# Nanobody replacements against a RelE/ParE family toxin

The binder covers one face of a helix on the target, together with a neighbouring strand and nearby loops. This surface mixes a tyrosine and several leucines with polar and charged side chains. The target is a bacterial RelE/ParE family toxin from a type II toxin-antitoxin system, and the binder is a 118-residue nanobody (VHH). All structures and outcomes here are computational predictions, and none comes from an experiment.

Target sequence: MMASNLIWEEEAIDDRADYFEWLYQQNPKAAEDADQYIEDTVDLLIENPFLGKDSEIVSGVRVLIIKGLSLNVYYQEGHGTVKVLRVLHQSRNIAKLI

Starting nanobody: QVQLVESGGGLVQPGGSLRLSCVASGFTSDSYVINWFRQAPGKEREFVAGVESYTGDTYYADSVKGRFTVSRDDAKNTVYLQMNSLKPEDTGVYYCKRHDLDEFLVLWGQGTQVTVSS

The two are predicted to dock like this:
Amino acid sequence: MMASNLIWEEEAIDDRADYFEWLYQQNPKAAEDADQYIEDTVDLLIENPFLGKDSEIVSGVRVLIIKGLSLNVYYQEGHGTVKVLRVLHQSRNIAKLI
Amino acid sequence: QVQLVESGGGLVQPGGSLRLSCVASGFTSDSYVINWFRQAPGKEREFVAGVESYTGDTYYADSVKGRFTVSRDDAKNTVYLQMNSLKPEDTGVYYCKRHDLDEFLVLWGQGTQVTVSS
Repeated sequence: MMASNLIWEEEAIDDRADYFEWLYQQNPKAAEDADQYIEDTVDLLIENPFLGKDSEIVSGVRVLIIKGLSLNVYYQEGHGTVKVLRVLHQSRNIAKLI
Repeated sequence: QVQLVESGGGLVQPGGSLRLSCVASGFTSDSYVINWFRQAPGKEREFVAGVESYTGDTYYADSVKGRFTVSRDDAKNTVYLQMNSLKPEDTGVYYCKRHDLDEFLVLWGQGTQVTVSS
């Protein structure tokens, strides 16, 4: 079932901006391409909110893996809304999310 | 060289059927999403139906559920959209979009026209 809307929580917006700024310092074009890819990949959740797998750590949280960027997108789905909670590098300490 | 080509559009009477094809070539990843979208004149492109390659799960917009079916022929690298019980509201240009989940690659086809008219 499709979502009726997708919301970026403030922490996820900050995560995305931090990743962009880090990459931009190294390669501005790569940063722009990666940011567009993040947007396009997260938008898949509108058409299929269950595309990510269940998190084993936090009940009700799903994870969509962006392998090419080594990023995990943590989100919730409920009542027709997808909420993007965090966008974290796969090496990050996930315990902060709990 | 990667390529994504739709075909199978045409003119059909209300209640009729069409099968659209989306043929992918040059892709090396087996991990993908293919979504069908359509666009009527003066309207935004809207989602119709899709498939995720890993599980084979198919999913549909409410407006087409029960009338449209997505299927795959992996030997031909083709995804089909079977459209039954067509209505004038289904008129538009139909696009397939492929999003490779392992590569930085999102590609749209050029579209195929579907016209449902009495």

Residues are numbered sequentially along each chain, not by an antibody scheme. In the starting model, the binder's CDR3 lies against target Y37, D40, T41 and L44 on the helix and reaches the K67–L69 loop. CDR1 adds a contact with L44, while CDR2 and the framework meet target M2, E47, N48 and L51. Every replacement is made in the binder, and each trial is compared with the current lead, initially the starting design.

## Trial 1: E52D

Binder E52, in CDR2, packs against target L51, and E52D shortens it by one methylene. The variant ranks far worse and has no reliable placement on the target. The charge is unchanged, so reduced reach may matter in this setting, although no contacts are available to confirm it.

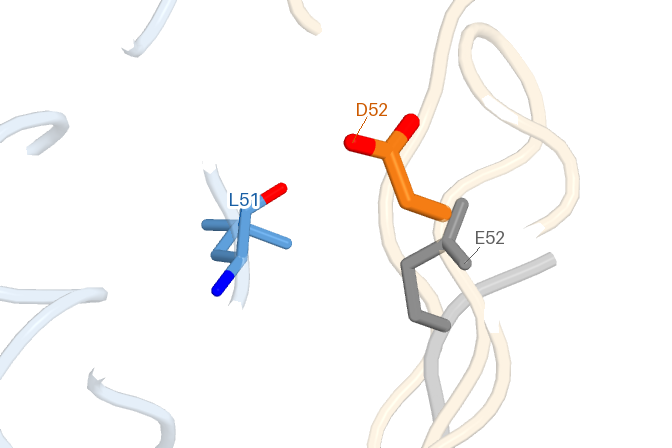
Close-up of E52D beside target L51, with the old side chain gray, the new one orange and target residues blue. In every panel, a dashed line is a polar contact in that particular model; the text goes by what most predictions agree on, which may be fewer bonds.

## Trial 2: Y59F

Y59F removes the hydroxyl from a CDR2 tyrosine that rests on target E47 and N48. The ranking falls steeply, and the predicted binding mode becomes uncertain. Since the ring is retained, the hydroxyl appears important beside these polar residues, though no specific hydrogen bond is identified for it.

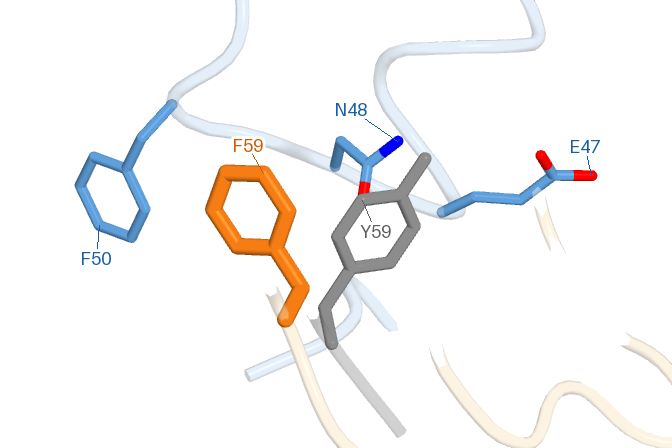
Y59F with target E47, N48 and F50.

## Trial 3: V33W

Binder V33 gives CDR1 a small hydrophobic contact with target L44. With V33W, the design ranks much worse and no dependable complex emerges. The indole is probably too bulky for the space that valine occupies.

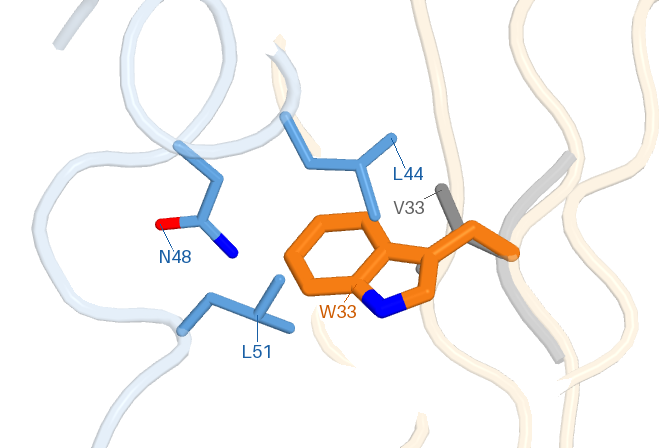
V33W, laid onto the earlier design's pose, with target L44, N48 and L51.

## Trial 4: F104E

F104E puts an acid in place of a CDR3 ring that contacts target Y37, G68 and L69. This ranks far worse, leaving the binder's position unresolved. A carboxylate is costly to strip of water, and this largely nonpolar patch likely offers little in return.

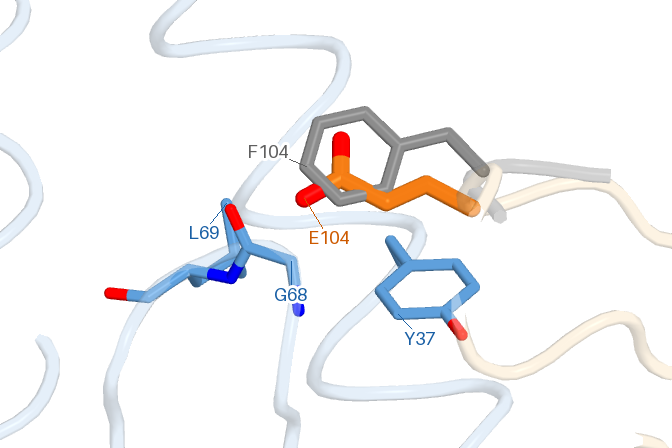
F104E with target Y37, G68 and L69.

## Trial 5: Y59N/L105V

Y59N shrinks the residue lying on target E47 and N48, while L105V shortens a CDR3 leucine that only grazes target Y37. The pair ranks far below the current lead, without a trustworthy pose. Given trial 2, losing the tyrosine is a plausible cause, but the two effects cannot be separated.

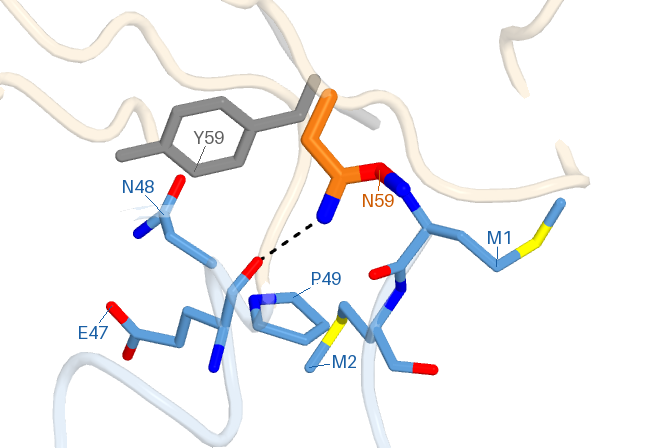
Y59N with target M1, M2, E47, N48 and P49.

## Trial 6: Y59D

Y59D replaces the tyrosine over target E47 and N48 with a short acid. It ranks worse, and its placement is uncertain. Aspartate lacks the ring's packing surface and may be repelled by E47, although this does not explain why the drop is smaller than with phenylalanine.

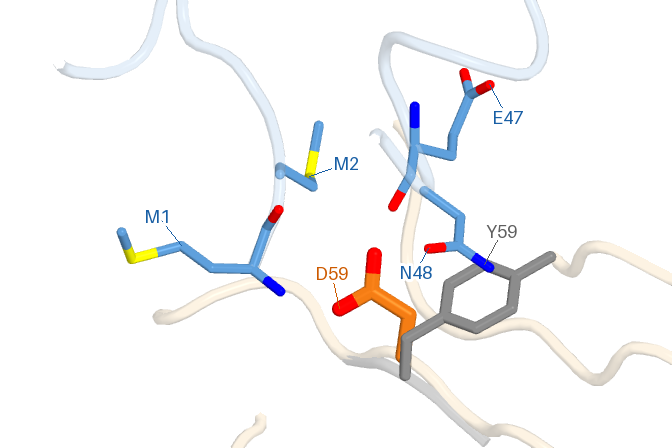
Y59D, laid onto the earlier design's pose, with target M1, M2, E47 and N48.

## Trial 7: L101F

Binder L101, in CDR3, makes only marginal contact with target Y37, L44 and K67. L101F ranks far better and becomes the current lead.

The new ring packs against target L44. Elsewhere, binder H99 gains a hydrogen bond to target Y37 and binder V106 reaches target D40, while binder F104 loses contact with target L69. The larger, flat side chain probably fills hydrophobic space that leucine leaves open, helping CDR3 settle against the helix.

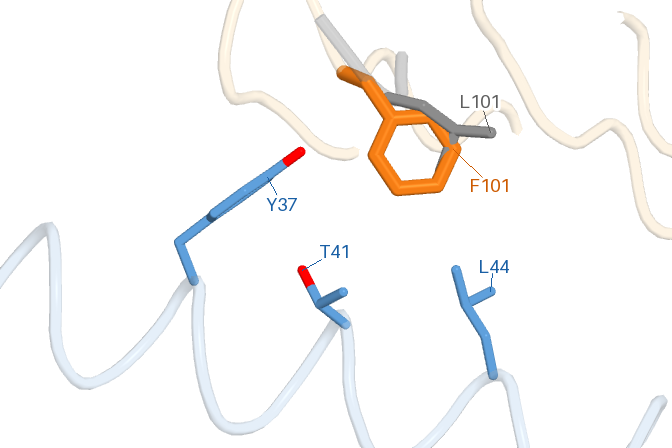
L101F with target Y37, T41 and L44.

## Trial 8: Y59M

Y59M offers a flexible, nonpolar chain to target E47 and N48 in place of the tyrosine. The result is a much worse ranking and no well-defined complex. Hydrophobic bulk alone seems insufficient here, as methionine has neither the ring nor the hydroxyl.

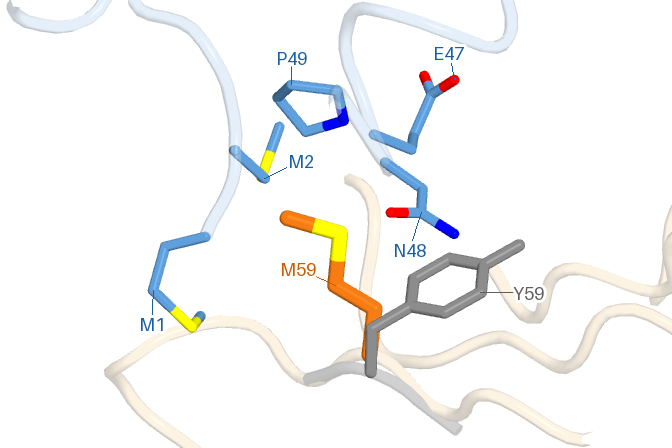
Y59M, laid onto the earlier design's pose, with target M1, M2, E47, N48 and P49.

## Trial 9: F104Y

Binder F104 now touches target Y37 and G68, and F104Y adds a hydroxyl to its ring. The ranking is essentially unchanged, so the current lead keeps phenylalanine. Tyrosine contacts the same two residues, suggesting that a neutral polar tip is accommodated but adds nothing.

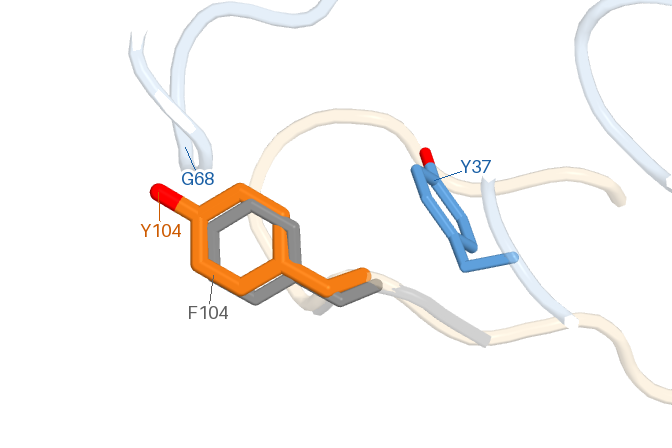
F104Y with target Y37 and G68.

## Trial 10: E52D/Y54D

Both replacements fall in CDR2, where binder E52 packs on target L51 and Y54 has no consistent contact with the target. Together they rank better, and both are carried forward.

D52 still meets L51, and D54 has no regular partner, so the contacts do not account for the gain. The contrast with trial 1 shows that E52D depends on its context. Either F101 or D54 could make the difference, and neither new replacement can be credited alone.

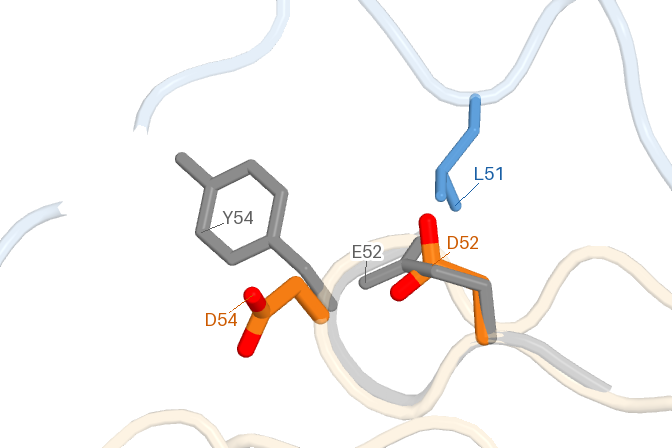
E52D/Y54D with target L51.

## Trial 11: V33Y/V106R

V33Y enlarges the CDR1 residue that now lies against target L44 and L51, and V106R lengthens and charges the CDR3 residue touching target D40. The combination ranks far worse and cannot be placed with confidence. Crowding at position 33 would agree with the tryptophan result, but the arginine may also contribute despite the nearby acid.

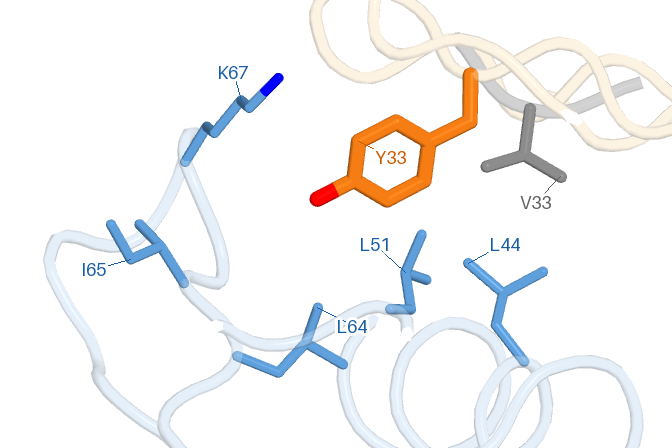
V33Y with target L44, L51, L64, I65 and K67.

## Trial 12: S31Y/D52S

Binder S31, in CDR1, has no lasting target contact, whereas D52 rests on target L51. S31Y/D52S ranks about level with the current lead and is not adopted.

Y31 hydrogen-bonds to the backbone of target I65 and packs against K67, while S52 only brushes L51. Binder D54 gains a salt bridge to target K53, and binder F101 gains packing on target L64 and a backbone hydrogen bond with K67. However, binder V33, F37 and V106 lose their contacts with target L44, E47 and D40, respectively. The gains and losses plausibly cancel.

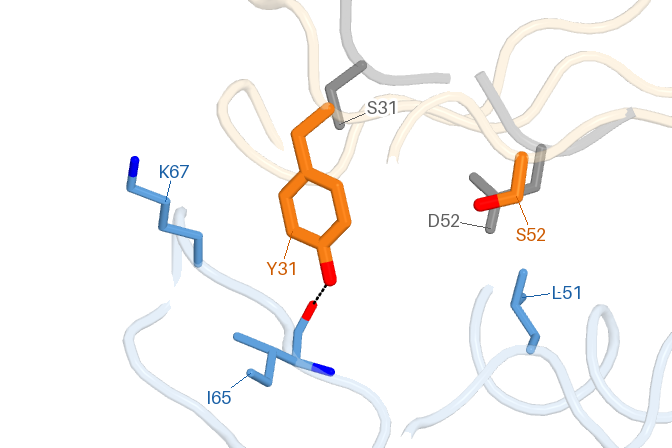
S31Y/D52S with target L51, I65 and K67.

## Trial 13: Y59Q/L105I

Y59Q presents an amide to target E47 and N48 in place of the tyrosine, and L105I reshapes the leucine at the edge of target Y37. This design ranks much worse, with no credible pose. The effects are not separable, but the result fits a need for both ring and hydroxyl at position 59.

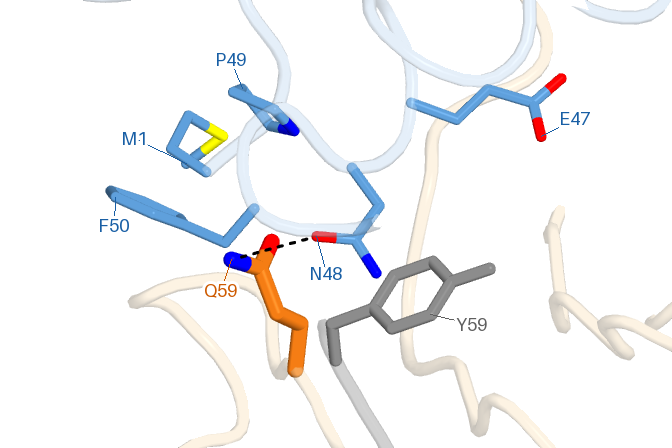
Y59Q with target M1, E47, N48, P49 and F50.

## Trial 14: H99L/F101L

Binder H99 hydrogen-bonds to target Y37 and T41 and packs against both, as well as D40 and L44. H99L makes it nonpolar, while F101L returns the ring on target L44 to leucine. The ranking drops sharply, and the prediction no longer settles on a complex. Leucine cannot form histidine's side-chain hydrogen bonds, and the reversion undoes the replacement from trial 7, so either could be responsible.

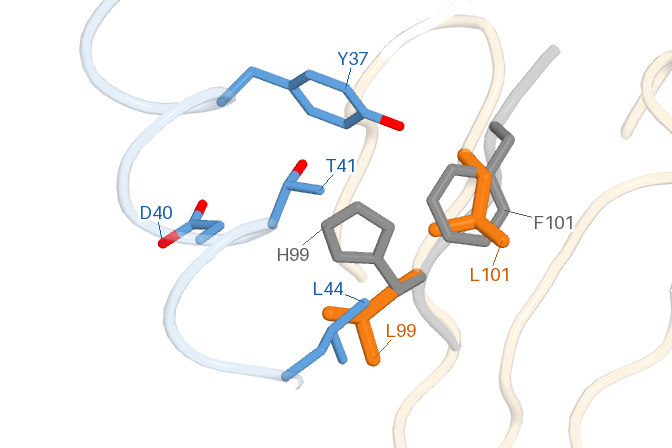
H99L/F101L, laid onto the earlier design's pose, with target Y37, D40, T41 and L44.

## Trial 15: F101I

F101I exchanges the ring against target L44 for a β-branched aliphatic side chain. It ranks far worse.

I101 still packs on L44 and makes a backbone hydrogen bond to target Y37, and binder F104 regains target L69. Binder F37 and V106, however, lose target E47 and D40. Isoleucine, like leucine, probably fills this space less well than a ring, and the surrounding interface shifts.

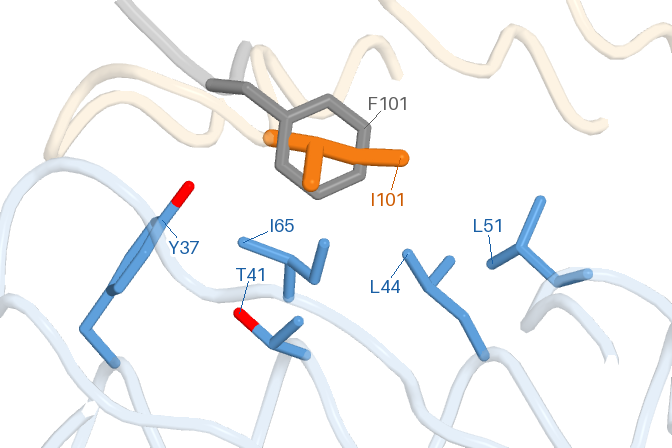
F101I with target Y37, T41, L44, L51 and I65.

## Trial 16: D100N

Binder D100 hydrogen-bonds through its backbone to target Y37, and D100N removes its charge with little change in shape. The variant ranks worse.

The backbone bond persists, and binder F101 and F104 gain contacts with target T41 and L69, respectively. These changes do not explain the decline. The carboxylate may instead support the shape of CDR3 or its electrostatics.

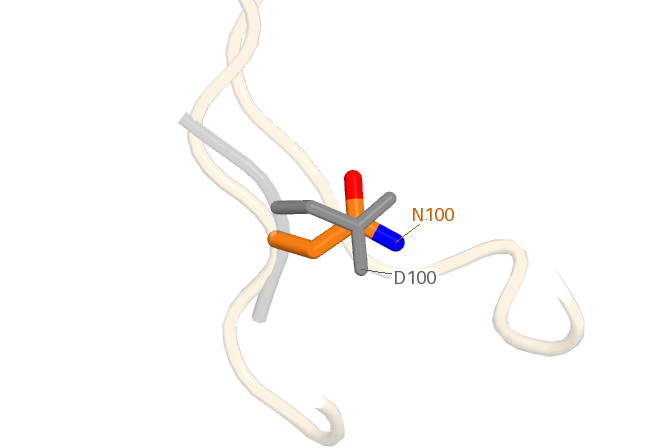
D100N, with no target residue close enough to be drawn.

## Trial 17: H99L

H99L alone replaces the histidine that contacts target Y37, D40, T41 and L44, with F101 left in place. It ranks far worse, and the binder has no reliable position. This replacement therefore suffices for a large loss, probably because the site needs hydrogen bonding to Y37 and T41 as well as packing.

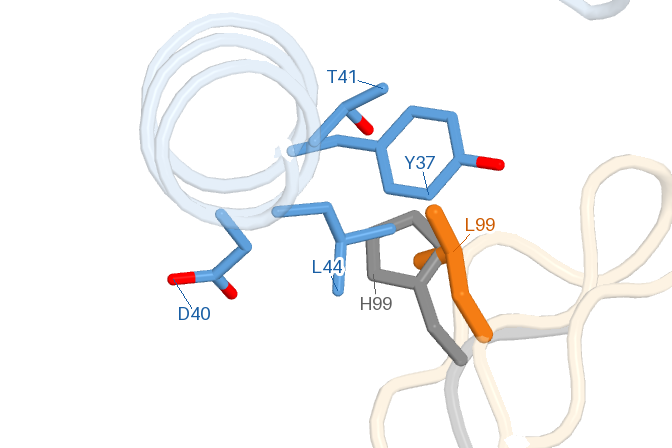
H99L with target Y37, D40, T41 and L44.

## Trial 18: F104A

F104A reduces the ring against target Y37 and G68 to a methyl group. The design ranks better and becomes the current lead.

A104 touches Y37, G68 and also L69. Binder F101 gains packing on target L64 and a backbone-to-backbone hydrogen bond with G68, and binder V106 regains target Y37, although binder F37 loses target E47. A small side chain likely lets CDR3 sit closer to the target loop. The ring is thus dispensable, which suggests that glutamate's difficulty in trial 4 lies in its charge.

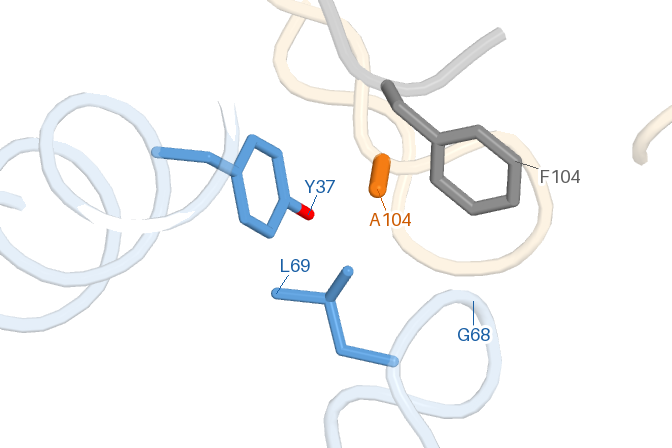
F104A with target Y37, G68 and L69.

## Trial 19: F101Y

Binder F101 packs against target L44 and L64 and bonds through its backbone to G68. F101Y, which adds a hydroxyl, ranks worse and is not retained.

Y101 keeps these contacts and also touches target T41, but no new hydrogen bond appears. The hydroxyl may be paying the cost of entering a hydrophobic site without a partner.

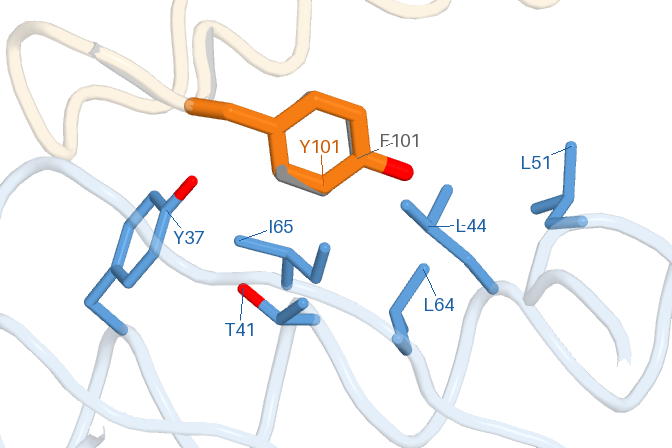
F101Y with target Y37, T41, L44, L51, L64 and I65.

## The final design

The best design overall is E52D/Y54D/L101F/F104A. It ranks far better than the starting nanobody, and its interface is predicted with confidence.

Final nanobody: QVQLVESGGGLVQPGGSLRLSCVASGFTSDSYVINWFRQAPGKEREFVAGVDSDTGDTYYADSVKGRFTVSRDDAKNTVYLQMNSLKPEDTGVYYCKRHDFDEALVLWGQGTQVTVSS

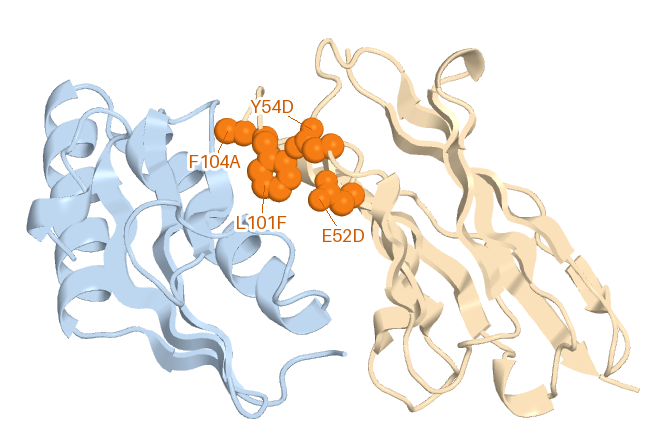
The whole final complex, with the target pale blue, the binder pale orange and side chains that differ from the start shown as orange spheres.

## What the target wants from a binder

The predictions favor a CDR3 fitted closely between the target's helix and its G68–L69 loop. Binder H99 supplies both packing and hydrogen bonds at target Y37 and T41, and leucine does not substitute. Against target L44 and L64, position 101 does best with phenylalanine, ahead of tyrosine and well ahead of leucine or isoleucine. Position 104 prefers alanine and tolerates an aromatic ring, but glutamate should be avoided. Aspartate is favored over asparagine at position 100.

Outside CDR3, the predictions favor keeping binder Y59 over target E47 and N48, since every variant lacking it ranks worse. Position 33 appears to need a compact hydrophobic residue against target L44 and L51, with large aromatics best avoided. Framework F47, which covers target M2 and E47, is untested. D52, which contacts target L51, is favored only in the company of D54 and F101, so its benefit should not be assumed in another background.